The binder covered a surface of the PNT domain of human Friend leukemia integration 1 transcription factor that ran from a short, exposed strand across neighbouring helices rich in aromatic side chains. A 72-residue minibinder, it laid its own short strand and flanking loops along the target's strand and set its two helices against the helical face.

Target sequence: PPPPNMTTNERRVIVPADPTLWTQEHVRQWLEWAIKEYSLMEIDTSFFQNMDGKELCKMNKEDFLRATTLYNTEVLLSHLSYLRESS

Starting binder sequence: MARESREERERRKRRAIRELKREFRRDMRELRRLYRRPPPGEVDLTAEEGERGAFRELFREFVRGLRRILAD

Predicted starting complex, target first:
């Protein structure tokens, strides 16, 4: 049989509860996770590459729409808004 | 039997998205009442149990609704 695959759901993504405290690496991890979790297509991840949580949380919907599609914007902003309201 | 104009379709989709968000927020408030925990300093986005796991499933339903609206 083939060797065990290490790609189960054990890859955890743990971030500060308050997104305004995210480092650039946390933003990248969150974005990569969200892309896989919700099948987000056509995202230019380089747009977010130098952005930390404080900068990310200052973006409004119009800023997101300049960088990506309406679908991706609605998913990402809604998820971020939930995290902010929970923190 | 007139076809919906582009403007009417866009307006219908915006309204549908707004309603979907309202339903999602309502469901989220109910979910948080059930768990009633102080938030931790960190969250595991990949959690499958507890409030975070339940949120992941609820948010997936939100995303499926969003896909249906935008594909119409």
């Amino acid at each position: 049989p083939p060797p065990p695959n290490m790609t189960t759901n054990e890859r955890r993504v743990i971030v500060p509860a308050d997104p305004t405290l995210w480092t650039q690496e946390h933003v990248r991890q969150w974005l990569e996770w969200a892309i896989k979790e919700y099948s987000l297509m056509e995202i230019d991840t380089s747009f977010f590459q130098n952005m930390d949580g404080k900068e990310l949380c200052k973006m409004n919907k119009e800023d997101f729409l300049r960088a990506t599609t309406l679908y991706n914007t609605e998913v990402l902003l809604s998820h971020l808004s939930y995290l902010r309201e929970s923190s | 039997m007139a076809r919906e104009s582009r403007e009417e379709r866009e307006r219908r989709k915006r309204r549908a998205i707004r309603e979907l968000k309202r339903e999602f927020r309502r469901d989220m408030r109910e979910l948080r009442r059930l768990y009633r925990r102080p938030p931790p300093g960190e969250v595991d986005l990949t959690a499958e149990e507890g409030e975070r796991g339940a949120f992941r499933e609820l948010f997936r339903e939100f995303v499926r609704g969003l896909r249906r609206i935008l594909a119409d």

All structures and outcomes described here were computed, not measured. Each variant was built from the best design so far, called the incumbent, and compared with it.

## Variant 1: Leu45Phe/Leu70Val

With Leu45Phe/Leu70Val, predicted binding was essentially unaffected, and the starting design remained the incumbent. Leu45, in the loop after the binder's strand, shared a backbone hydrogen bond with target Val13 and nestled among target Val13, Val15, Trp30 and Trp33. Phenylalanine kept these contacts and also reached target Trp22, His79 and Leu83. In the binder's second helix, the shorter Val70 still touched target Tyr71 but lost the target's own Leu70.

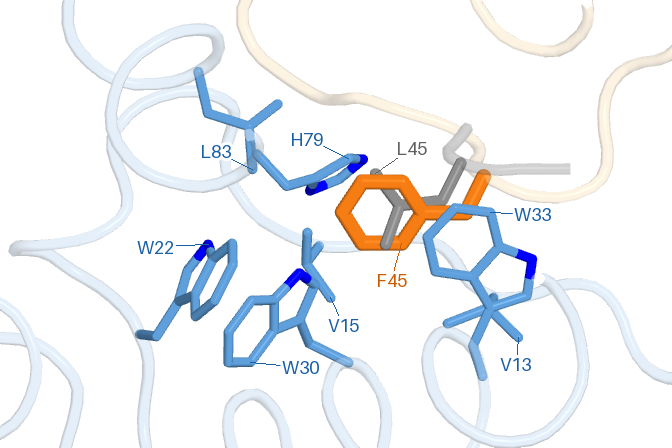
Leu45Phe is shown with the old side chain in gray, the new one in orange and target residues, including Trp22, Trp30 and Trp33, in blue. Only one of the repeated predictions is pictured each time, with dashes for its possible hydrogen bonds; the text goes by what most predictions agree on, which may be fewer bonds.

## Variant 2: Leu45Phe

The modelled interaction between the target and the Leu45Phe variant was about the same as before, so leucine stayed. The ring again extended to target Trp22, His79 and Leu83, while binder Phe55 lost contact with target His79 and binder Val63 with target Tyr71. The hydrophobic pocket appeared to accept a larger side chain without rewarding it.

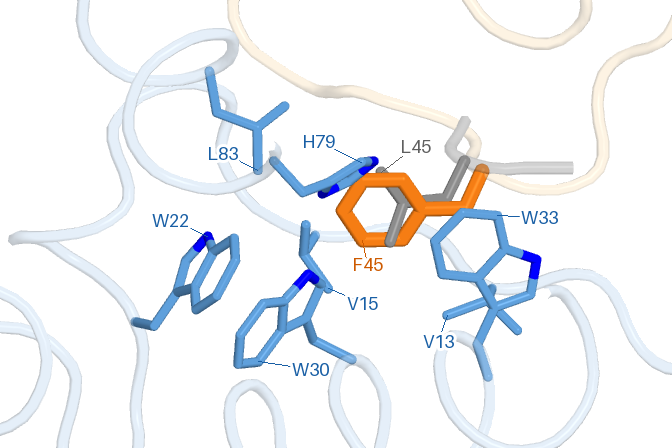
Leu45Phe is shown among target Val13, Val15, Trp22, Trp30, Trp33, His79 and Leu83.

## Variant 3: Asp44Ile

The Asp44Ile variant showed slightly poorer predicted binding and was set aside. Asp44, on the binder's strand, lay against target Arg12 and Ile14 and formed a salt bridge with the arginine. Isoleucine preserved the packing but had no charge to offer, which probably accounted for the small loss.

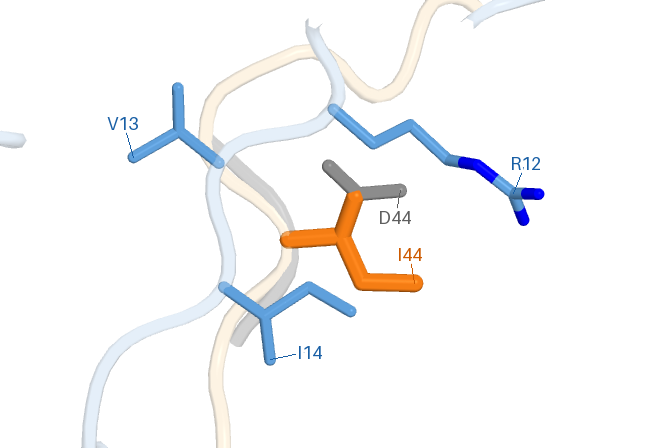
Asp44Ile is shown beside target Arg12, Val13 and Ile14.

## Variant 4: Glu42Ala

For the Glu42Ala variant, the computed affinity held steady, and the incumbent stood. Glu42, also on the binder's strand, had rested against target Ile14 and Val15, whereas alanine only grazed that stretch. Elsewhere, binder Arg25 gained a hydrogen bond to target Ser81 and a salt bridge with target Glu85. Either the glutamate contributed little or such gains offset its removal.

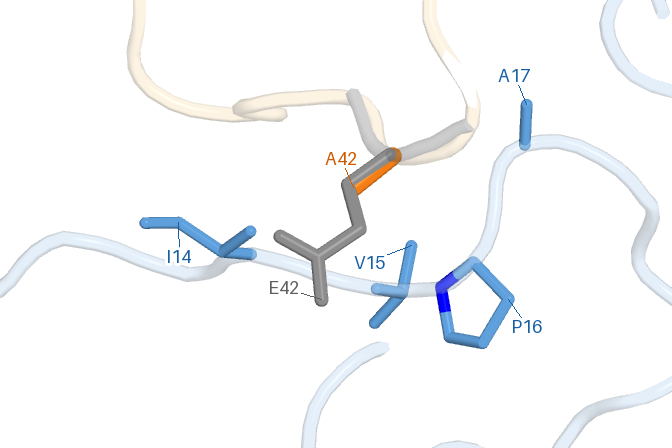
Glu42Ala is shown with target Ile14, Val15, Pro16 and Ala17.

## Variant 5: Pro40Trp

Introduced into the incumbent, Pro40Trp produced no net change in predicted binding and was not kept. Pro40, in the loop before the binder's strand, only brushed target Ala17, and tryptophan found no lasting partner. A large hydrophobic side chain presumably had little to offer without a surface to bury itself against.

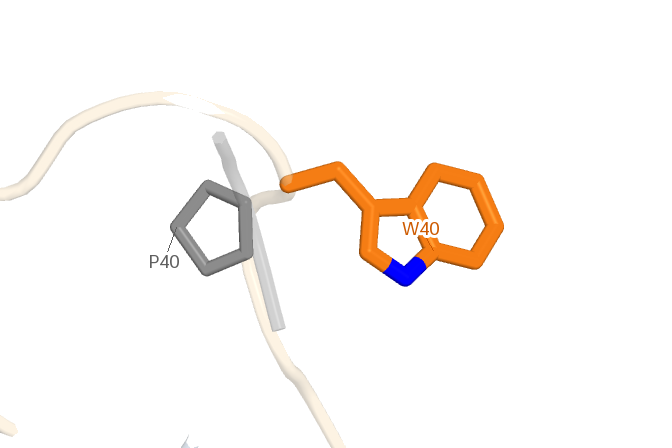
Pro40Trp is shown with no target residue near enough to be drawn.

## Variant 6: Ala54Leu

Ala54Leu slightly improved predicted binding, and this variant became the incumbent. Neither alanine nor leucine at this position in the binder's second helix made steady contact with the target, and the only change elsewhere was that binder Val43 drew away from target Ala17. The contacts did not explain the gain.

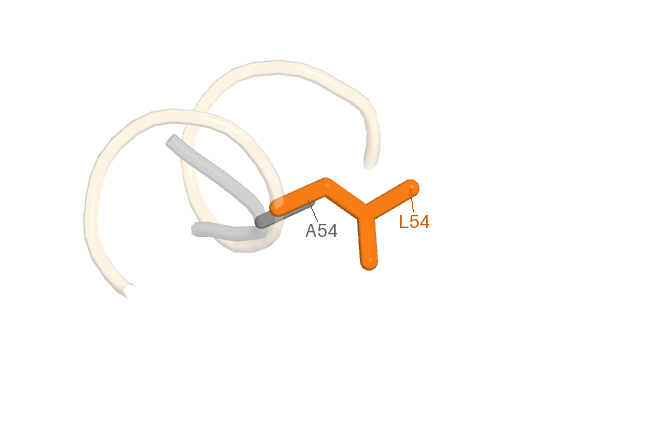
Ala54Leu is shown with no target residue within drawing range.

## Variant 7: Arg32Asn/Leu45Arg

In the case of Arg32Asn/Leu45Arg, predicted binding suffered, and the pair was discarded. Arg45 kept neither leucine's hydrophobic contacts nor its backbone hydrogen bond to target Val13. The binder shifted on the target, and its Gly41 lost the backbone bond to target Ala17. In the first helix, Asn32 gave up the salt bridge that arginine had made with target Glu85. The cost of burying a charge in a nonpolar pocket was a likely cause, although the two substitutions were not tested separately.

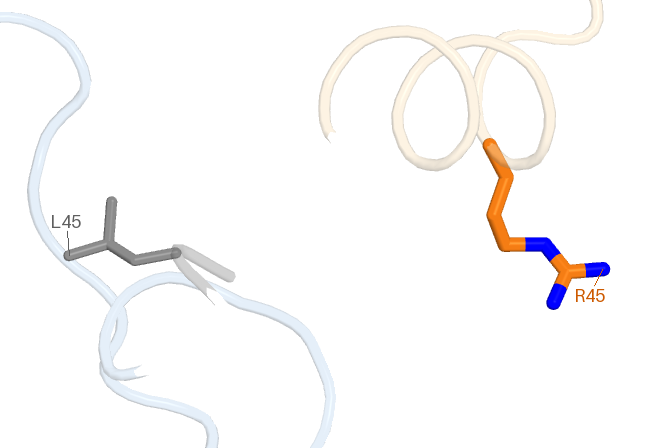
Leu45Arg is shown with the old binder laid onto the new pose and no target residue close enough to draw.

## Variant 8: Glu42Ala/Arg52Gln

The interaction between the target and the Glu42Ala/Arg52Gln variant was predicted to be largely unaffected, leaving the incumbent in place. Ala42 again only skimmed the target's strand, and binder Arg25 again engaged target Ser81 and Glu85. Arg52, in the binder's second helix, had only marginal contact with target Tyr82, so little was apparently lost when glutamine made none that lasted.

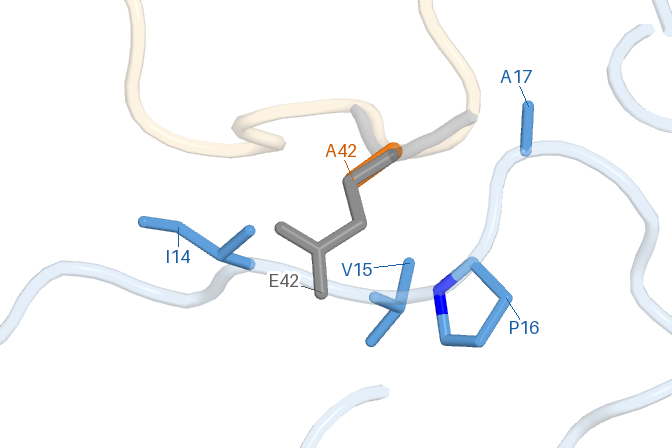
Glu42Ala is shown alongside the target segment from Ile14 to Ala17.

## Variant 9: Leu45Ile/Arg67Tyr

The Leu45Ile/Arg67Tyr variant showed roughly unchanged binding in the prediction and was not carried forward. Ile45 kept the backbone hydrogen bond and the contacts with target Val13 and Trp33, but lost target Val15, Trp30 and Leu83. In the binder's second helix, Tyr67 leaned on target Tyr71 without the hydrogen bond that arginine had supplied. Together with the phenylalanine variants, this suggested that nonpolar character mattered more than exact shape at position 45.

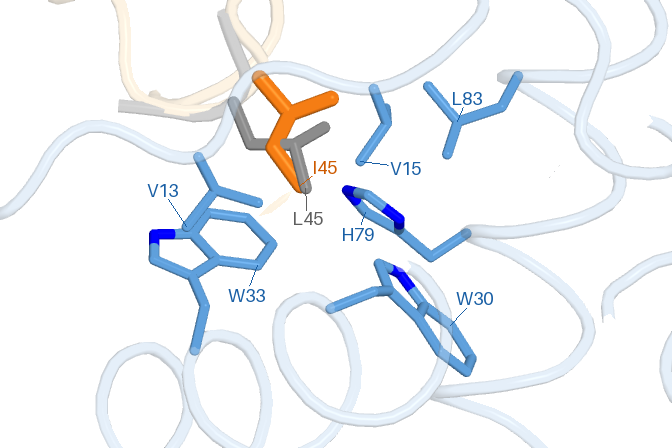
Leu45Ile is shown with target Val13, Val15, Trp30, Trp33, His79 and Leu83.

## Variant 10: Glu42Arg

For the Glu42Arg variant, the predicted affinity improved slightly, making it the new incumbent. Glutamate had touched target Ile14 and Val15; arginine lay along Ile14 and hydrogen-bonded to its backbone. Because removing the negative charge with alanine had been neutral, the gain plausibly came from what arginine added, a long side chain able to donate hydrogen bonds.

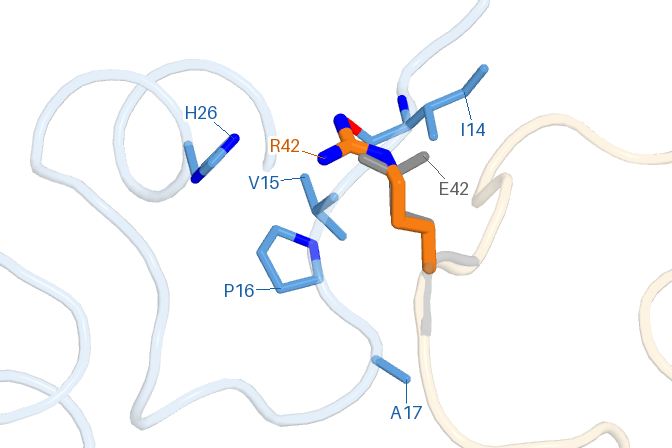
Glu42Arg is shown with target Ile14, Val15, Pro16, Ala17 and His26.

## Variant 11: Arg52Gln/Phe55Met

Introduced into the incumbent, Arg52Gln/Phe55Met produced a slight gain in modelled binding and was retained. In the binder's second helix, Gln52 gave up arginine's glancing contacts with target Trp33, His79 and Tyr82, while Met55 kept phenylalanine's contact with Tyr82 but not with His79. The benefit may have been indirect: binder Phe24 now met target Tyr82, binder Arg25 paired with target Glu85, and binder Thr46 hydrogen-bonded to the backbone of target Val13. Neither substitution was tested alone.

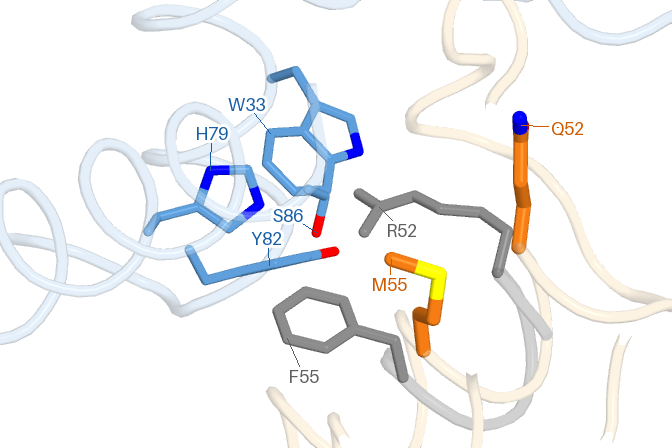
Phe55Met and Arg52Gln are shown with target Trp33, His79, Tyr82 and Ser86.

## Variant 12: Met55Glu/Arg67Ala

Met55Glu/Arg67Ala improved predicted binding, and both substitutions entered the incumbent. Where methionine had simply rested against target Tyr82, Glu55 formed a hydrogen bond, a natural role for a carboxylate near a tyrosine hydroxyl. Ala67 still touched target Tyr71 but lost arginine's hydrogen bond to it. The new bond may have helped, as may the replacement of a flexible arginine by helix-favoring alanine, but their shares could not be separated.

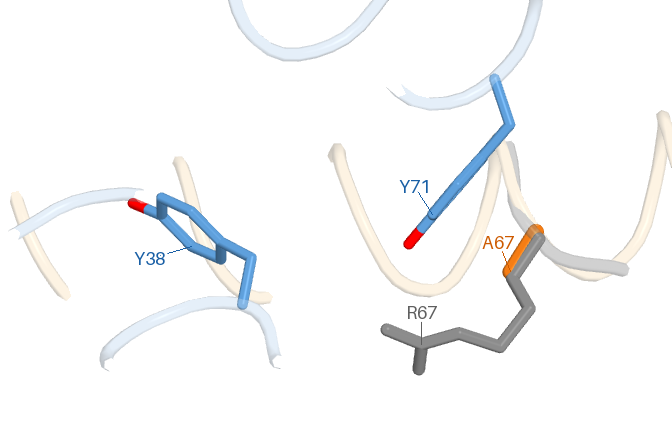
Arg67Ala is shown next to target Tyr38 and Tyr71.

## Variant 13: Lys21Met/Thr46Val

With Lys21Met/Thr46Val, computed binding was about the same, and neither substitution was adopted. In the binder's first helix, Met21 traded lysine's salt bridge with target Glu74 for contact with target Ser78. In the loop, Val46 still lay against target Arg12 and Val13 but, lacking threonine's hydroxyl, lost the bond to the Val13 backbone. Binder Glu55 also lost its bond to target Tyr82. New packing, including binder Ile17 against target Glu74, may have compensated.

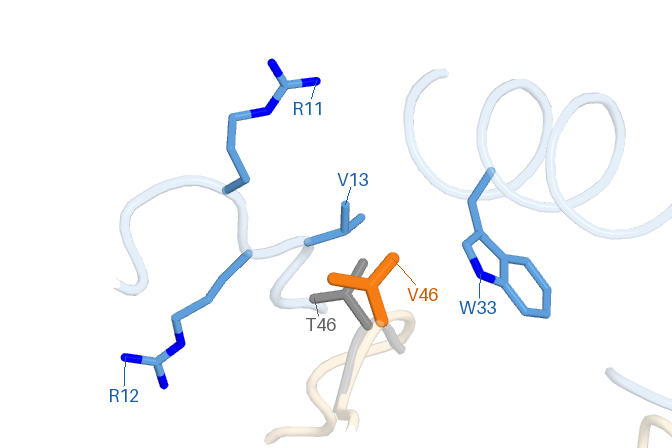
Thr46Val is shown with target Arg11, Arg12, Val13 and Trp33.

## Variant 14: Arg25Asn

The predicted interaction between the target and the Arg25Asn variant was essentially unaltered, so arginine was kept. The shorter asparagine, in the binder's first helix, lost the salt bridge with target Glu85 and made no stable contact of its own. Binder Arg32 meanwhile settled against Glu85 and hydrogen-bonded to the backbone of target Tyr82, suggesting that the bridge was replaceable.

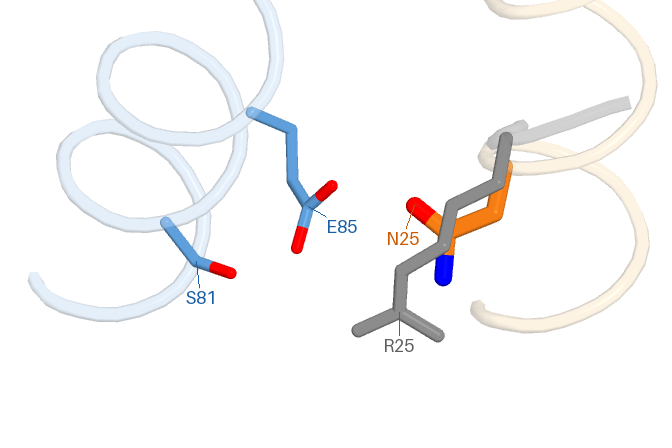
Arg25Asn is shown with target Ser81 and Glu85.

## Variant 15: Arg32Gln/Gly41Met

The Arg32Gln/Gly41Met variant showed better predicted binding and became the incumbent. Gln32, in the binder's first helix, kept arginine's hydrogen bond to target Ser86 without the accompanying packing. Met41, in the loop, kept glycine's backbone bond to target Ala17, and binder Glu55 gained packing against target Tyr82. These modest changes did not clearly explain the improvement, and neither substitution could be credited alone.

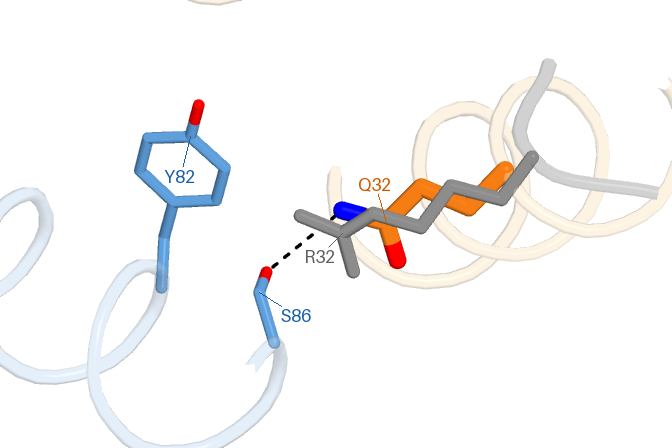
Arg32Gln is shown with target Tyr82 and Ser86.

## What the target asked of a binder

Variant 15 was the best design overall, with a confidently modelled interface and far better predicted binding than the start. Relative to the starting binder, it carried Arg32Gln/Gly41Met/Glu42Arg/Arg52Gln/Ala54Leu/Phe55Glu/Arg67Ala.

Final binder sequence: MARESREERERRKRRAIRELKREFRRDMRELQRLYRRPPPMRVDLTAEEGEQGLERELFREFVRGLARILAD

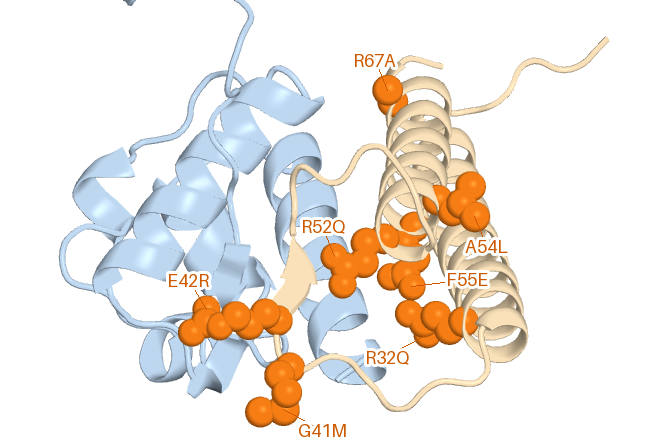
The whole final complex is shown with the target in pale blue, the binder in pale orange and the side chains that differ from the start as orange spheres.

The predictions favored a binder that paired with the target's strand, through backbone hydrogen bonds from positions 41, 43 and 45 to target Ala17, Val15 and Val13. Along this segment they preferred arginine at 42, aspartate at 44 opposite target Arg12, and a hydrophobic side chain at 45 beside target Trp30 and Trp33, where leucine was sufficient.

On the helical face, binder Phe59, Phe62, Val63 and Leu66 covered the patch around target Tyr38, Tyr71, Val75 and Ser78, while binder Arg56 and Arg60 paired with target Glu37, although none of these was varied. Target Tyr82 was met by binder Phe24, Met28 and a hydrogen-bonding Glu55. That glutamate, like the binder's Gln32, Met41, Gln52 and Ala67, was favored only as part of a pair, and Leu54 helped slightly without steady contact.

Extra bulk at binder positions 40 and 45 brought no predicted benefit. The changes to avoid were removing the negative charge at 44 and, on the evidence of one double substitution, placing a charged side chain in the hydrophobic pocket at 45.